# Reading a nanobody interface on a response regulator

Our target is a two-component response regulator from Croceitalea, possibly just one domain of the protein.

Target sequence: MKINKVYIIDDDLITQFGIKKLLSRVDPDCEVLQFENGKTALSGILADMEKDALPNVLFLDINMPIMDGWQFLEELVKLPIAQKLLINILTSSIDKYDQMKWKEYKMKSHHIIKYDNKPIYQIDIEQLLSVNIAS

We start from a 118-residue nanobody: EVQLQESGGGLVQAGGSLRLSCAASGSSRIIAAAGWYRQAPGKQREVVAVIRNDGRTKYVDSVKGRFTISRDNAKNTVYLQMNSLKPEDTAVYYCNVDIDSPRGTDEWGKGTLVTVSS

In silico complex, binder last:
């Protein structure tokens, strides 16, 4: 599957800057939309649903102001989205509670939900794209 | 296409200061974000600091409290004030910018060498 559009949903400036740079190197034709909380990202999803222009890939941080990553994911899985989205959950730490929440959403949703540690490197982007193509 | 010109590097004693500049030209688009990177001999290029057009900044731990990133939007120029320099800060310093566009760019300048002697 070709990746045409990516959401980066993270309030961390280094992560935002870095992932966009890595995407431009790995897939320069990819459109990147950037959001700093779950509420604005959800509004973006709703708008792109209406345009039939949903992202293929989301990078989703957990700890964000206004609406965090779990709250965003809860709203996302309620939406009637037939296509599979690749959701890569990002975290700065390994927490057993967060791992349990990740597995819970994997079971609740038809979307492909992965869980990775920050920082994100070029090899991580390449591996993510490889799994996406195989799926 | 954006052209980047780093300047301000040089030889300085440990504890000294340098101010790096990065001029961006060749595009009328606004710089949405900018970053400074460095590459020491035999090592990978690493991020040092990032600044957004709203003024927010983020630094890696090794330079916090010593380095300050800033920008002049009217001149499309990004700065790195480096204080309390250490020999381990010796590297070629590169700037990089993210223009106000949904598509990223992978443009790098030639860098500016900073050498910190003990």
């Amino acid at each position: 599957m070709k990746i045409n559009k990516v959401y980066i949903i993270d309030d961390d400036l280094i992560t935002q800057f870095g992932i966009k740079k890595l995407l431009s190197r790995v897939d320069p034709d990819c459109e990147v939309l950037q959001f700093e909380n779950g509420k604005t990202a959800l509004s973006g999803i709703l708008a792109d649903m209406e345009k039939d222009a949903l992202p293929n890939v989301l990078f989703l941080d957990i700890n964000m102001p206004i609406m965090d990553g779990w709250q965003f994911l809860e709203e996302l899985v309620k939406l009637p989205i037939a296509q599979k989205l690749l959701i890569n959950i990002l975290t700065s730490s390994i927490d057993k509670y967060d791992q349990m929440k990740w597995k819970e959403y994997k079971m609740k949703s038809h979307h492909i939900i992965k869980y990775d540690n920050k920082p994100i490197y070029q090899i991580d982007i390449e591996q993510l794209l490889s799994v996406n193509i195989a799926s | 296409e954006v052209q980047l010109q780093e300047s301000g590097g040089g030889l300085v004693q440990a504890g000294g200061s340098l101010r790096l500049s990065c001029a961006a030209s060749g595009s009328s688009r606004i710089i949405a974000a900018a970053g400074w990177y460095r590459q020491a001999p035999g090592k990978q290029r690493e991020v040092v600091a990032v600044i957004r057009n709203d003024g927010r900044t983020k630094y890696v731990d090794s330079v916090k409290g010593r380095f300050t990133i800033s920008r002049d939007n009217a001149k499309n120029t990004v700065y790195l004030q480096m204080n309390s320099l250490k020999p381990e800060d010796t590297a070629v310093y590169y700037c990089n910018v993210d223009i106000d566009s949904p598509r990223g760019t992978d443009e790098w300048g030639k860098g500016t060498l900073v050498t910190v002697s003990s």

The site on the target includes helical residues L13, I14, F17, K20, K21 and S24, the loop around P28 and D29, and a strand carrying V32. Numbering runs sequentially along each chain, without an antibody scheme, and mutations always refer to the binder. All the structures and outcomes here are computed, and none is measured.

## CDR3 along the target helix

We begin with Y59I+R103Y+G104N+T105I. Y59 in CDR2 grazes target I14. In CDR3, R103 hydrogen-bonds to the backbone of target D29, G104 brushes K20 and S24, and the T105 backbone bonds to K21 and S24.

Predicted affinity is lower than at the start. I105 rests on target P28, but Y103 has no steady partner, and binder S101 and P102 lose backbone bonds. The loop probably sits less well.

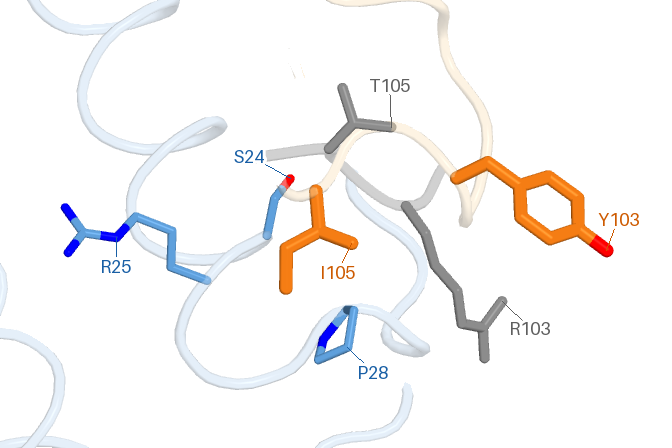
R103Y+T105I near target S24, R25 and P28, with the old binder laid onto the new pose, old side chains gray, new ones orange and target residues blue. Throughout, dashed lines are the polar contacts of just the one model drawn; some don't hold up in repeat predictions, and the text doesn't count them.

Back on the starting design, we try N96S+G104K in CDR3. N96 packs against and hydrogen-bonds to target K21, while G104 makes only glancing contact.

This variant has higher predicted affinity and becomes the running best. S96 keeps the K21 bond and adds packing on target F17, and K104 skims S24 and P28. Several CDR3 backbone bonds disappear, so the contacts don't readily explain the gain.

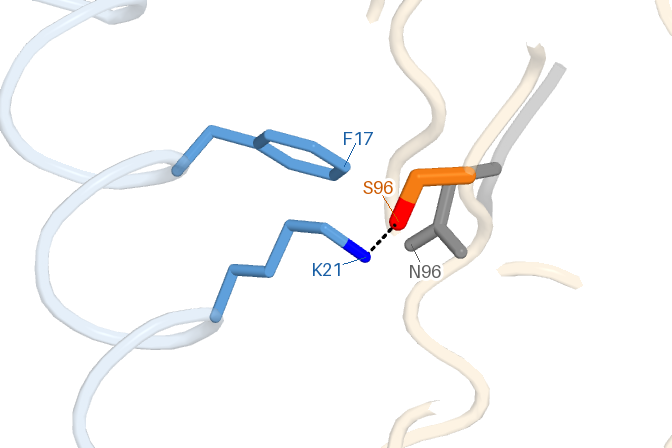
N96S beside target F17 and K21.

## CDR2 and the base of CDR3

Next comes K58Y+S96R+D98S+P102I. K58 in CDR2 pairs with target D12 and lies on L13 and I14. In CDR3, S96 contacts target F17 and K21, D98 forms a salt bridge with K20, and P102 grazes P28.

Predicted affinity is far lower, and no reliable pose emerges. Removing an acid and adding arginine beside the target's lysines is one plausible cause.

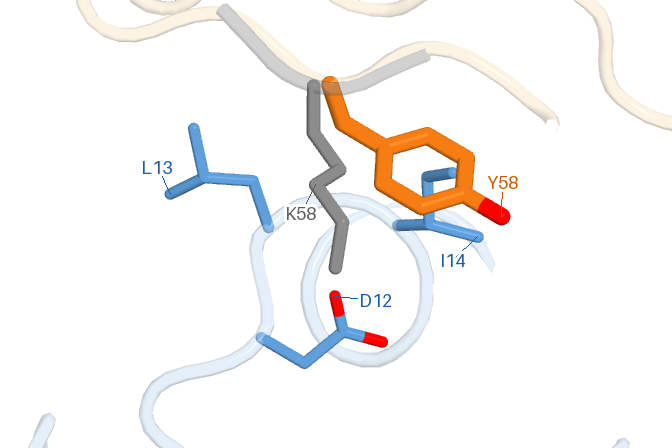
K58Y near target D12, L13 and I14, with the variant laid onto the earlier design's pose.

A34M+K58A+D98E+P102S revisits three of those positions, with the same prior contacts, and adds A34 in CDR1, which brushes target F17.

We get higher predicted affinity and a new running best. A58 gives up the salt bridge but still covers target L13 and I14, and binder V60 joins it on I14. The longer E98 keeps K20 and reaches F17, while M34 and S102 touch little. Better coverage of the hydrophobic patch may help, though no mutation is isolated.

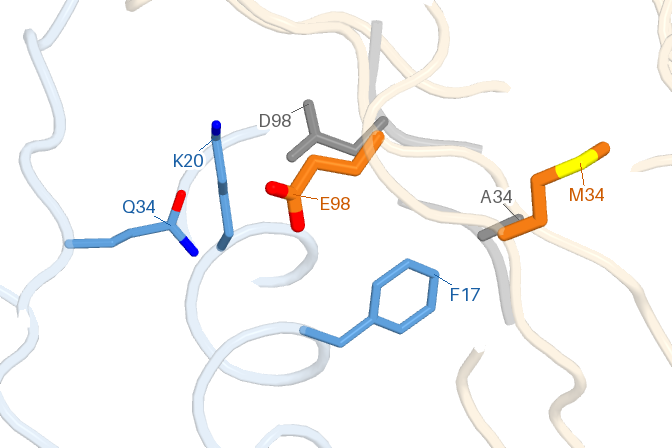
D98E+A34M with target F17, K20 and Q34.

## CDR3 and the target loop

Now consider M34A+S96N+K104P+T105R, which includes two reversions. M34 grazes target F17, S96 contacts F17 and K21, K104 skims S24 and P28, and T105 has no steady partner.

Predicted affinity is higher, and this becomes the running best. P104 nestles among target K20, L23, S24, P28, C30 and V32. R105 packs on P28, bonds to it backbone to backbone, and pairs with D29. Binder E98 now reaches K21 as well. Proline's rigid ring plausibly fills a hollow and steadies the loop, although all four mutations arrive together.

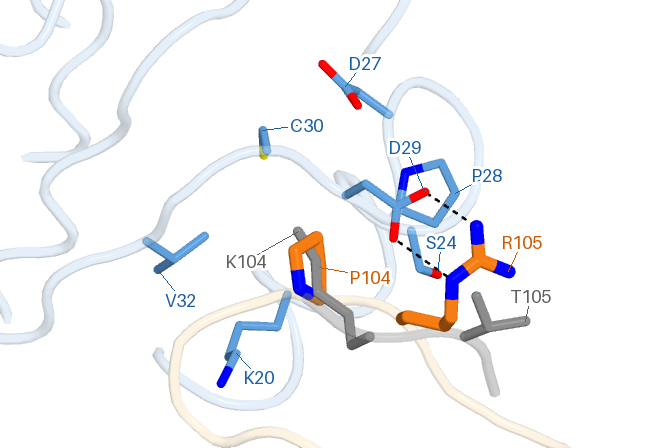
K104P+T105R among target K20, S24, D27, P28, D29, C30 and V32.

## The hydrophobic patch and its charged neighbors

From there we try A34V+V50I+A58D+D106L. A34 brushes target F17, V50 in CDR2 covers L13, I14 and F17, and A58 covers L13 and I14. D106 in CDR3 pairs with K21 and hydrogen-bonds to S24.

The result is much lower predicted affinity. V34 and I50 keep their predecessors' contacts, but D58 puts a negative charge near target D12. L106 offers only packing, and binder N96 and E98 also let go of K21. Repulsion and a poorly partnered lysine are likely costs.

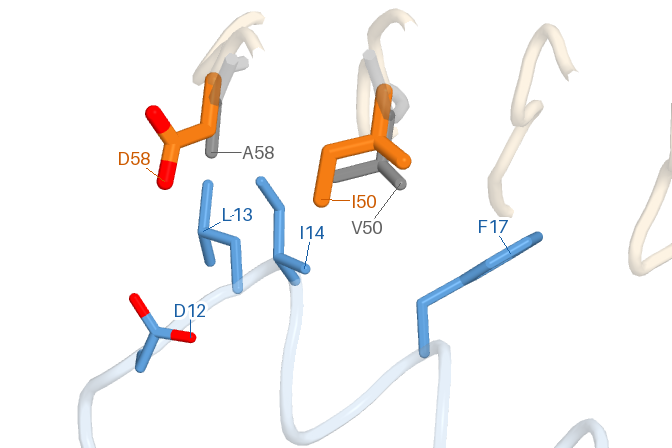
V50I+A58D against target D12, L13, I14 and F17.

E98D+S101G+S102P+R105T stays within CDR3. E98 bridges target K20 and K21, the backbones of S101 and S102 bond to K20 and V32, and R105 holds P28 and D29.

Predicted affinity comes out far lower. P102 keeps the V32 bond, but the shorter D98 pairs with K20 alone, G101 loses its bond, and T105 turns to target K21 and S24. Releasing the target loop may matter.

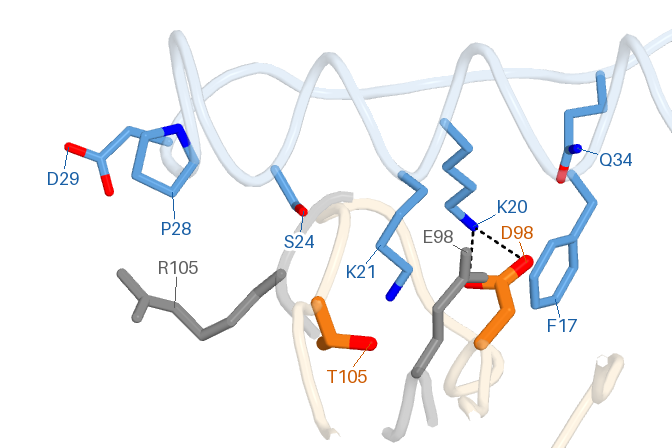
E98D+R105T with target F17, K20, K21, S24, P28, D29 and Q34.

In R56K+E98R+D100S+S102N, the outgoing R56 of CDR2 lies on target L13 and pairs with E36. E98 holds both lysines, D100 in CDR3 grazes K20, and S102 bonds to V32.

Here predicted affinity is much lower, with no dependable pose to inspect. Arginine at 98 would face the target's lysines, making repulsion a reasonable suspect.

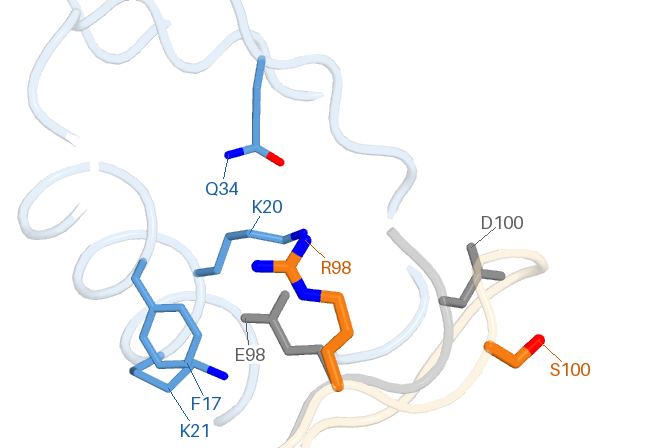
E98R+D100S near target F17, K20, K21 and Q34, with the variant laid onto the earlier design's pose.

Take A58G+E98D+S101P+R105Y. A58 covers target L13 and I14, E98 and S101 meet at K20, and R105 grips the target loop.

Far lower predicted affinity follows. P101 preserves its backbone bond, but G58 hardly reaches the patch and Y105 leaves the loop. Neither D98 nor binder D106 pairs with target K21. Several anchors seem to loosen together.

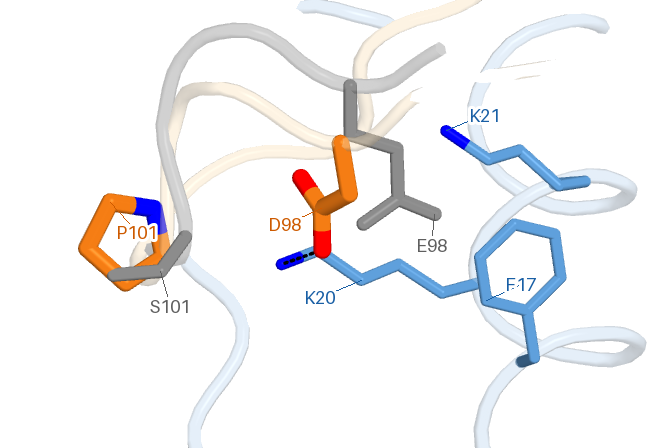
E98D+S101P beside target F17, K20 and K21.

## The strand edge and CDR1

The next variant is G35L+R56Y+S102M+D106S. G35 in CDR1 brushes target F17, R56 pairs with E36, S102 bonds to V32, and D106 contacts K21 and S24.

Predicted affinity is lower. M102 adds packing on target E31 and L33. L35 reaches F17, but binder Y37 and N96 lose it. Y56 and S106 give up salt bridges, which the added packing apparently cannot replace.

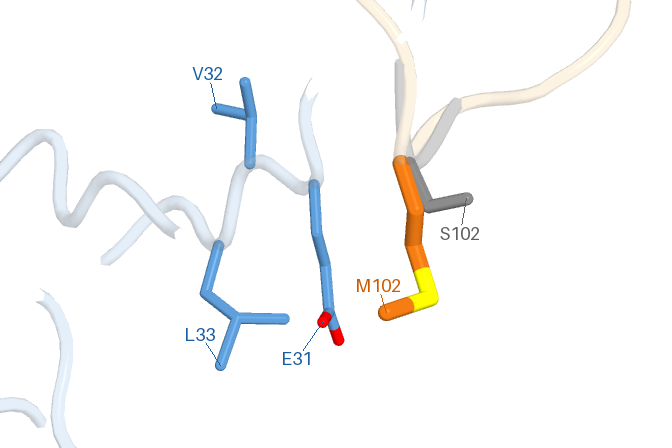
S102M against target E31, V32 and L33.

A34T+E98D+I99L+S102T makes small changes. A34 grazes target F17, E98 bridges the lysines, I99 in CDR3 has no steady contact, and S102 bonds to V32.

Predicted affinity is far lower. T34 and L99 touch little, and T102 keeps the bond. D98 misses target K21, and binder R105 slips off P28, suggesting that subtle changes can shift the loop.

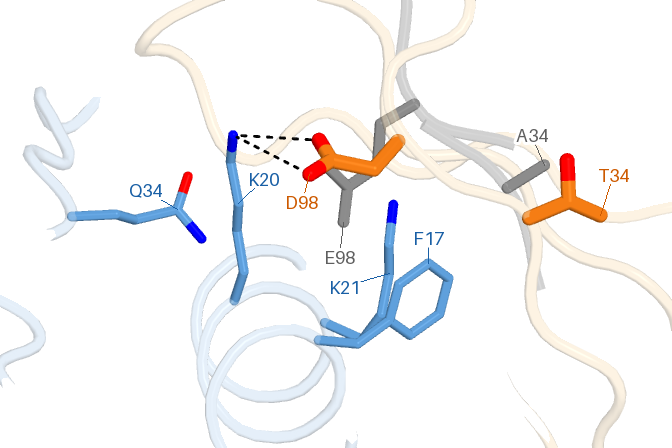
E98D+A34T with target F17, K20, K21 and Q34.

## The charged side chains of CDR2 and CDR3

With V50G+E98D+D100S+R105I, we replace V50 on the hydrophobic patch, E98 and D100 near target K20, and R105 on the target loop.

This gives much lower predicted affinity and no trustworthy pose. Glycine would strip away packing on the patch, but we cannot apportion the loss.

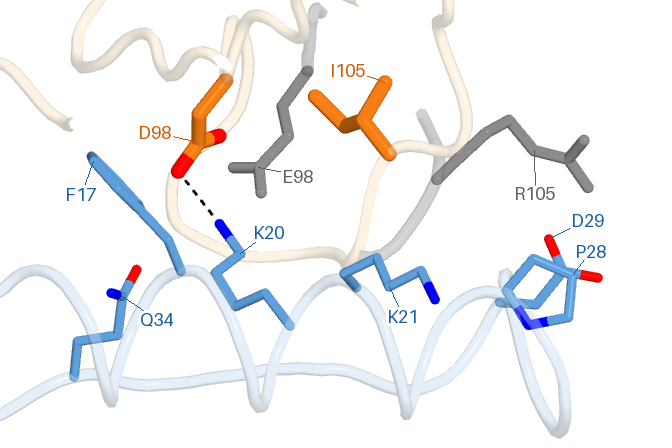
E98D+R105I with target F17, K20, K21, P28, D29 and Q34.

E98D+R105I alone changes just the partners of the target's lysine pair and its P28–D29 loop.

Predicted affinity is again far lower, so these two suffice. I105 moves onto the helix at target F17, K20 and K21. Binder R103 picks up D29, but N96, D98 and D106 lack their polar links to K21. CDR3 appears to settle into a poorer arrangement.

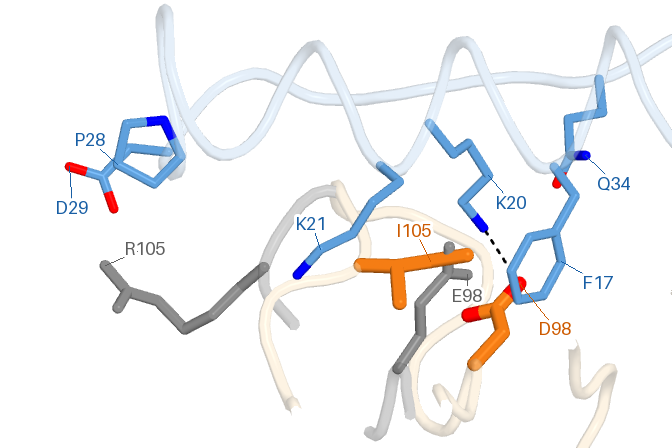
R105I+E98D near target F17, K20, K21, P28, D29 and Q34.

R52N+R105L leaves E98 in place. R52 in CDR2 lies on target L13 and pairs with E36, while R105 holds P28 and D29.

We see much lower predicted affinity. N52 keeps only L13, and L105 trades the target loop for a backbone bond to K21. Either lost salt bridge could contribute.

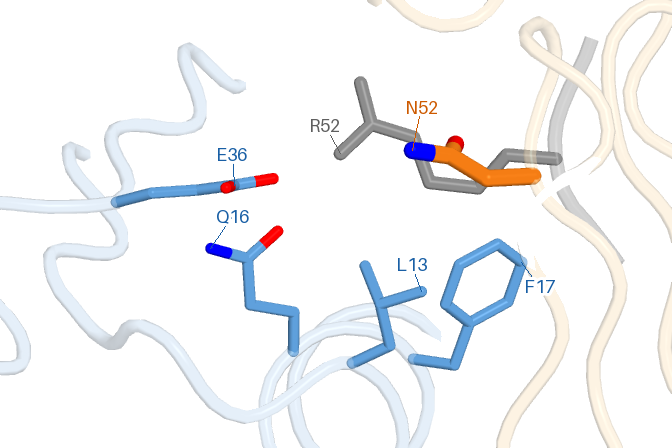
R52N with target L13, Q16, F17 and E36.

Then comes A33V+S102K+P104W+R105Y. A33 in CDR1 rests on target F17, S102 bonds to V32, P104 fills its hollow, and R105 holds the loop.

For this variant, predicted affinity is far lower. V33 keeps F17, but K102 loses V32, W104 retains only K20 and S24, and Y105 leaves the loop. Tryptophan is probably too bulky for proline's seat.

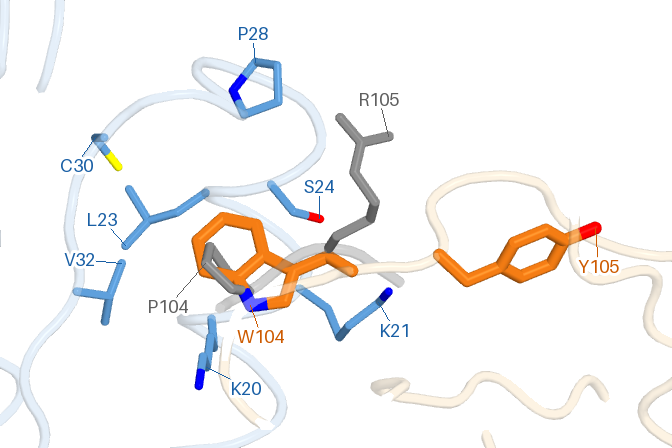
P104W+R105Y near target K20, K21, L23, S24, P28, C30 and V32, with the old binder laid onto the new pose.

R52A+R103K replaces the arginine pairing with target E36 and the one that packs on D29 and bonds to its backbone.

Predicted affinity is about unchanged, and the running best stays. A52 still touches L13, and K103 still touches D29. The R52 salt bridge therefore looks dispensable, which points toward R105L as the costlier half of R52N+R105L.

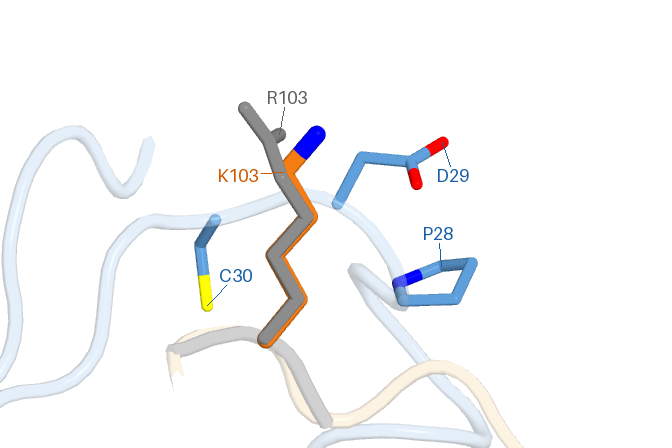
R103K beside target P28, D29 and C30.

## What this target wants

The overall best is the fifth variant, with a confidently modelled interface and far higher predicted affinity than the start. Its net changes are K58A+D98E+P102S+G104P+T105R.

Final sequence: EVQLQESGGGLVQAGGSLRLSCAASGSSRIIAAAGWYRQAPGKQREVVAVIRNDGRTAYVDSVKGRFTISRDNAKNTVYLQMNSLKPEDTAVYYCNVEIDSSRPRDEWGKGTLVTVSS

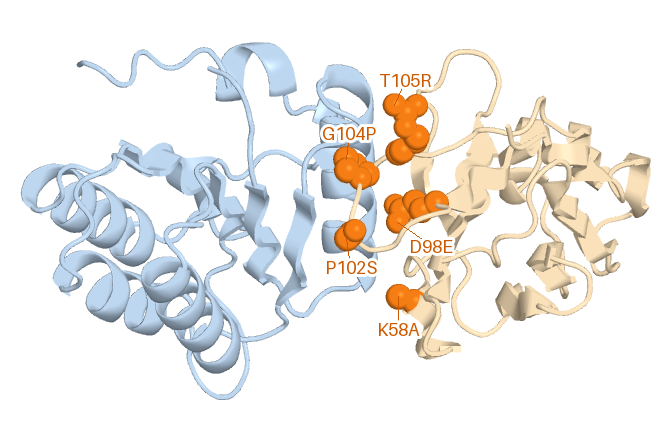
The whole final complex, with the target pale blue, the binder pale orange and side chains that differ from the start as orange spheres.

The predictions favor covering target L13, I14 and F17 with compact nonpolar residues at binder positions 33, 50 and 58, supported by framework Y37. They favor glutamate at 98 and aspartate at 106 against target K20 and K21, with a hydrogen-bonding side chain at 96. They also favor proline in the hollow at 104, arginine at 105 against target P28 and D29, and backbone bonds from 101 and 102. Positions 52 and 103 look more forgiving.

Most of this evidence comes from combined mutations. With that caution, the predictions argue against an acid near target D12, arginine facing the target's lysines, and bulk at 104. Above all, avoid shortening E98 or replacing R105, since every variant of the best design that does either has far lower predicted affinity.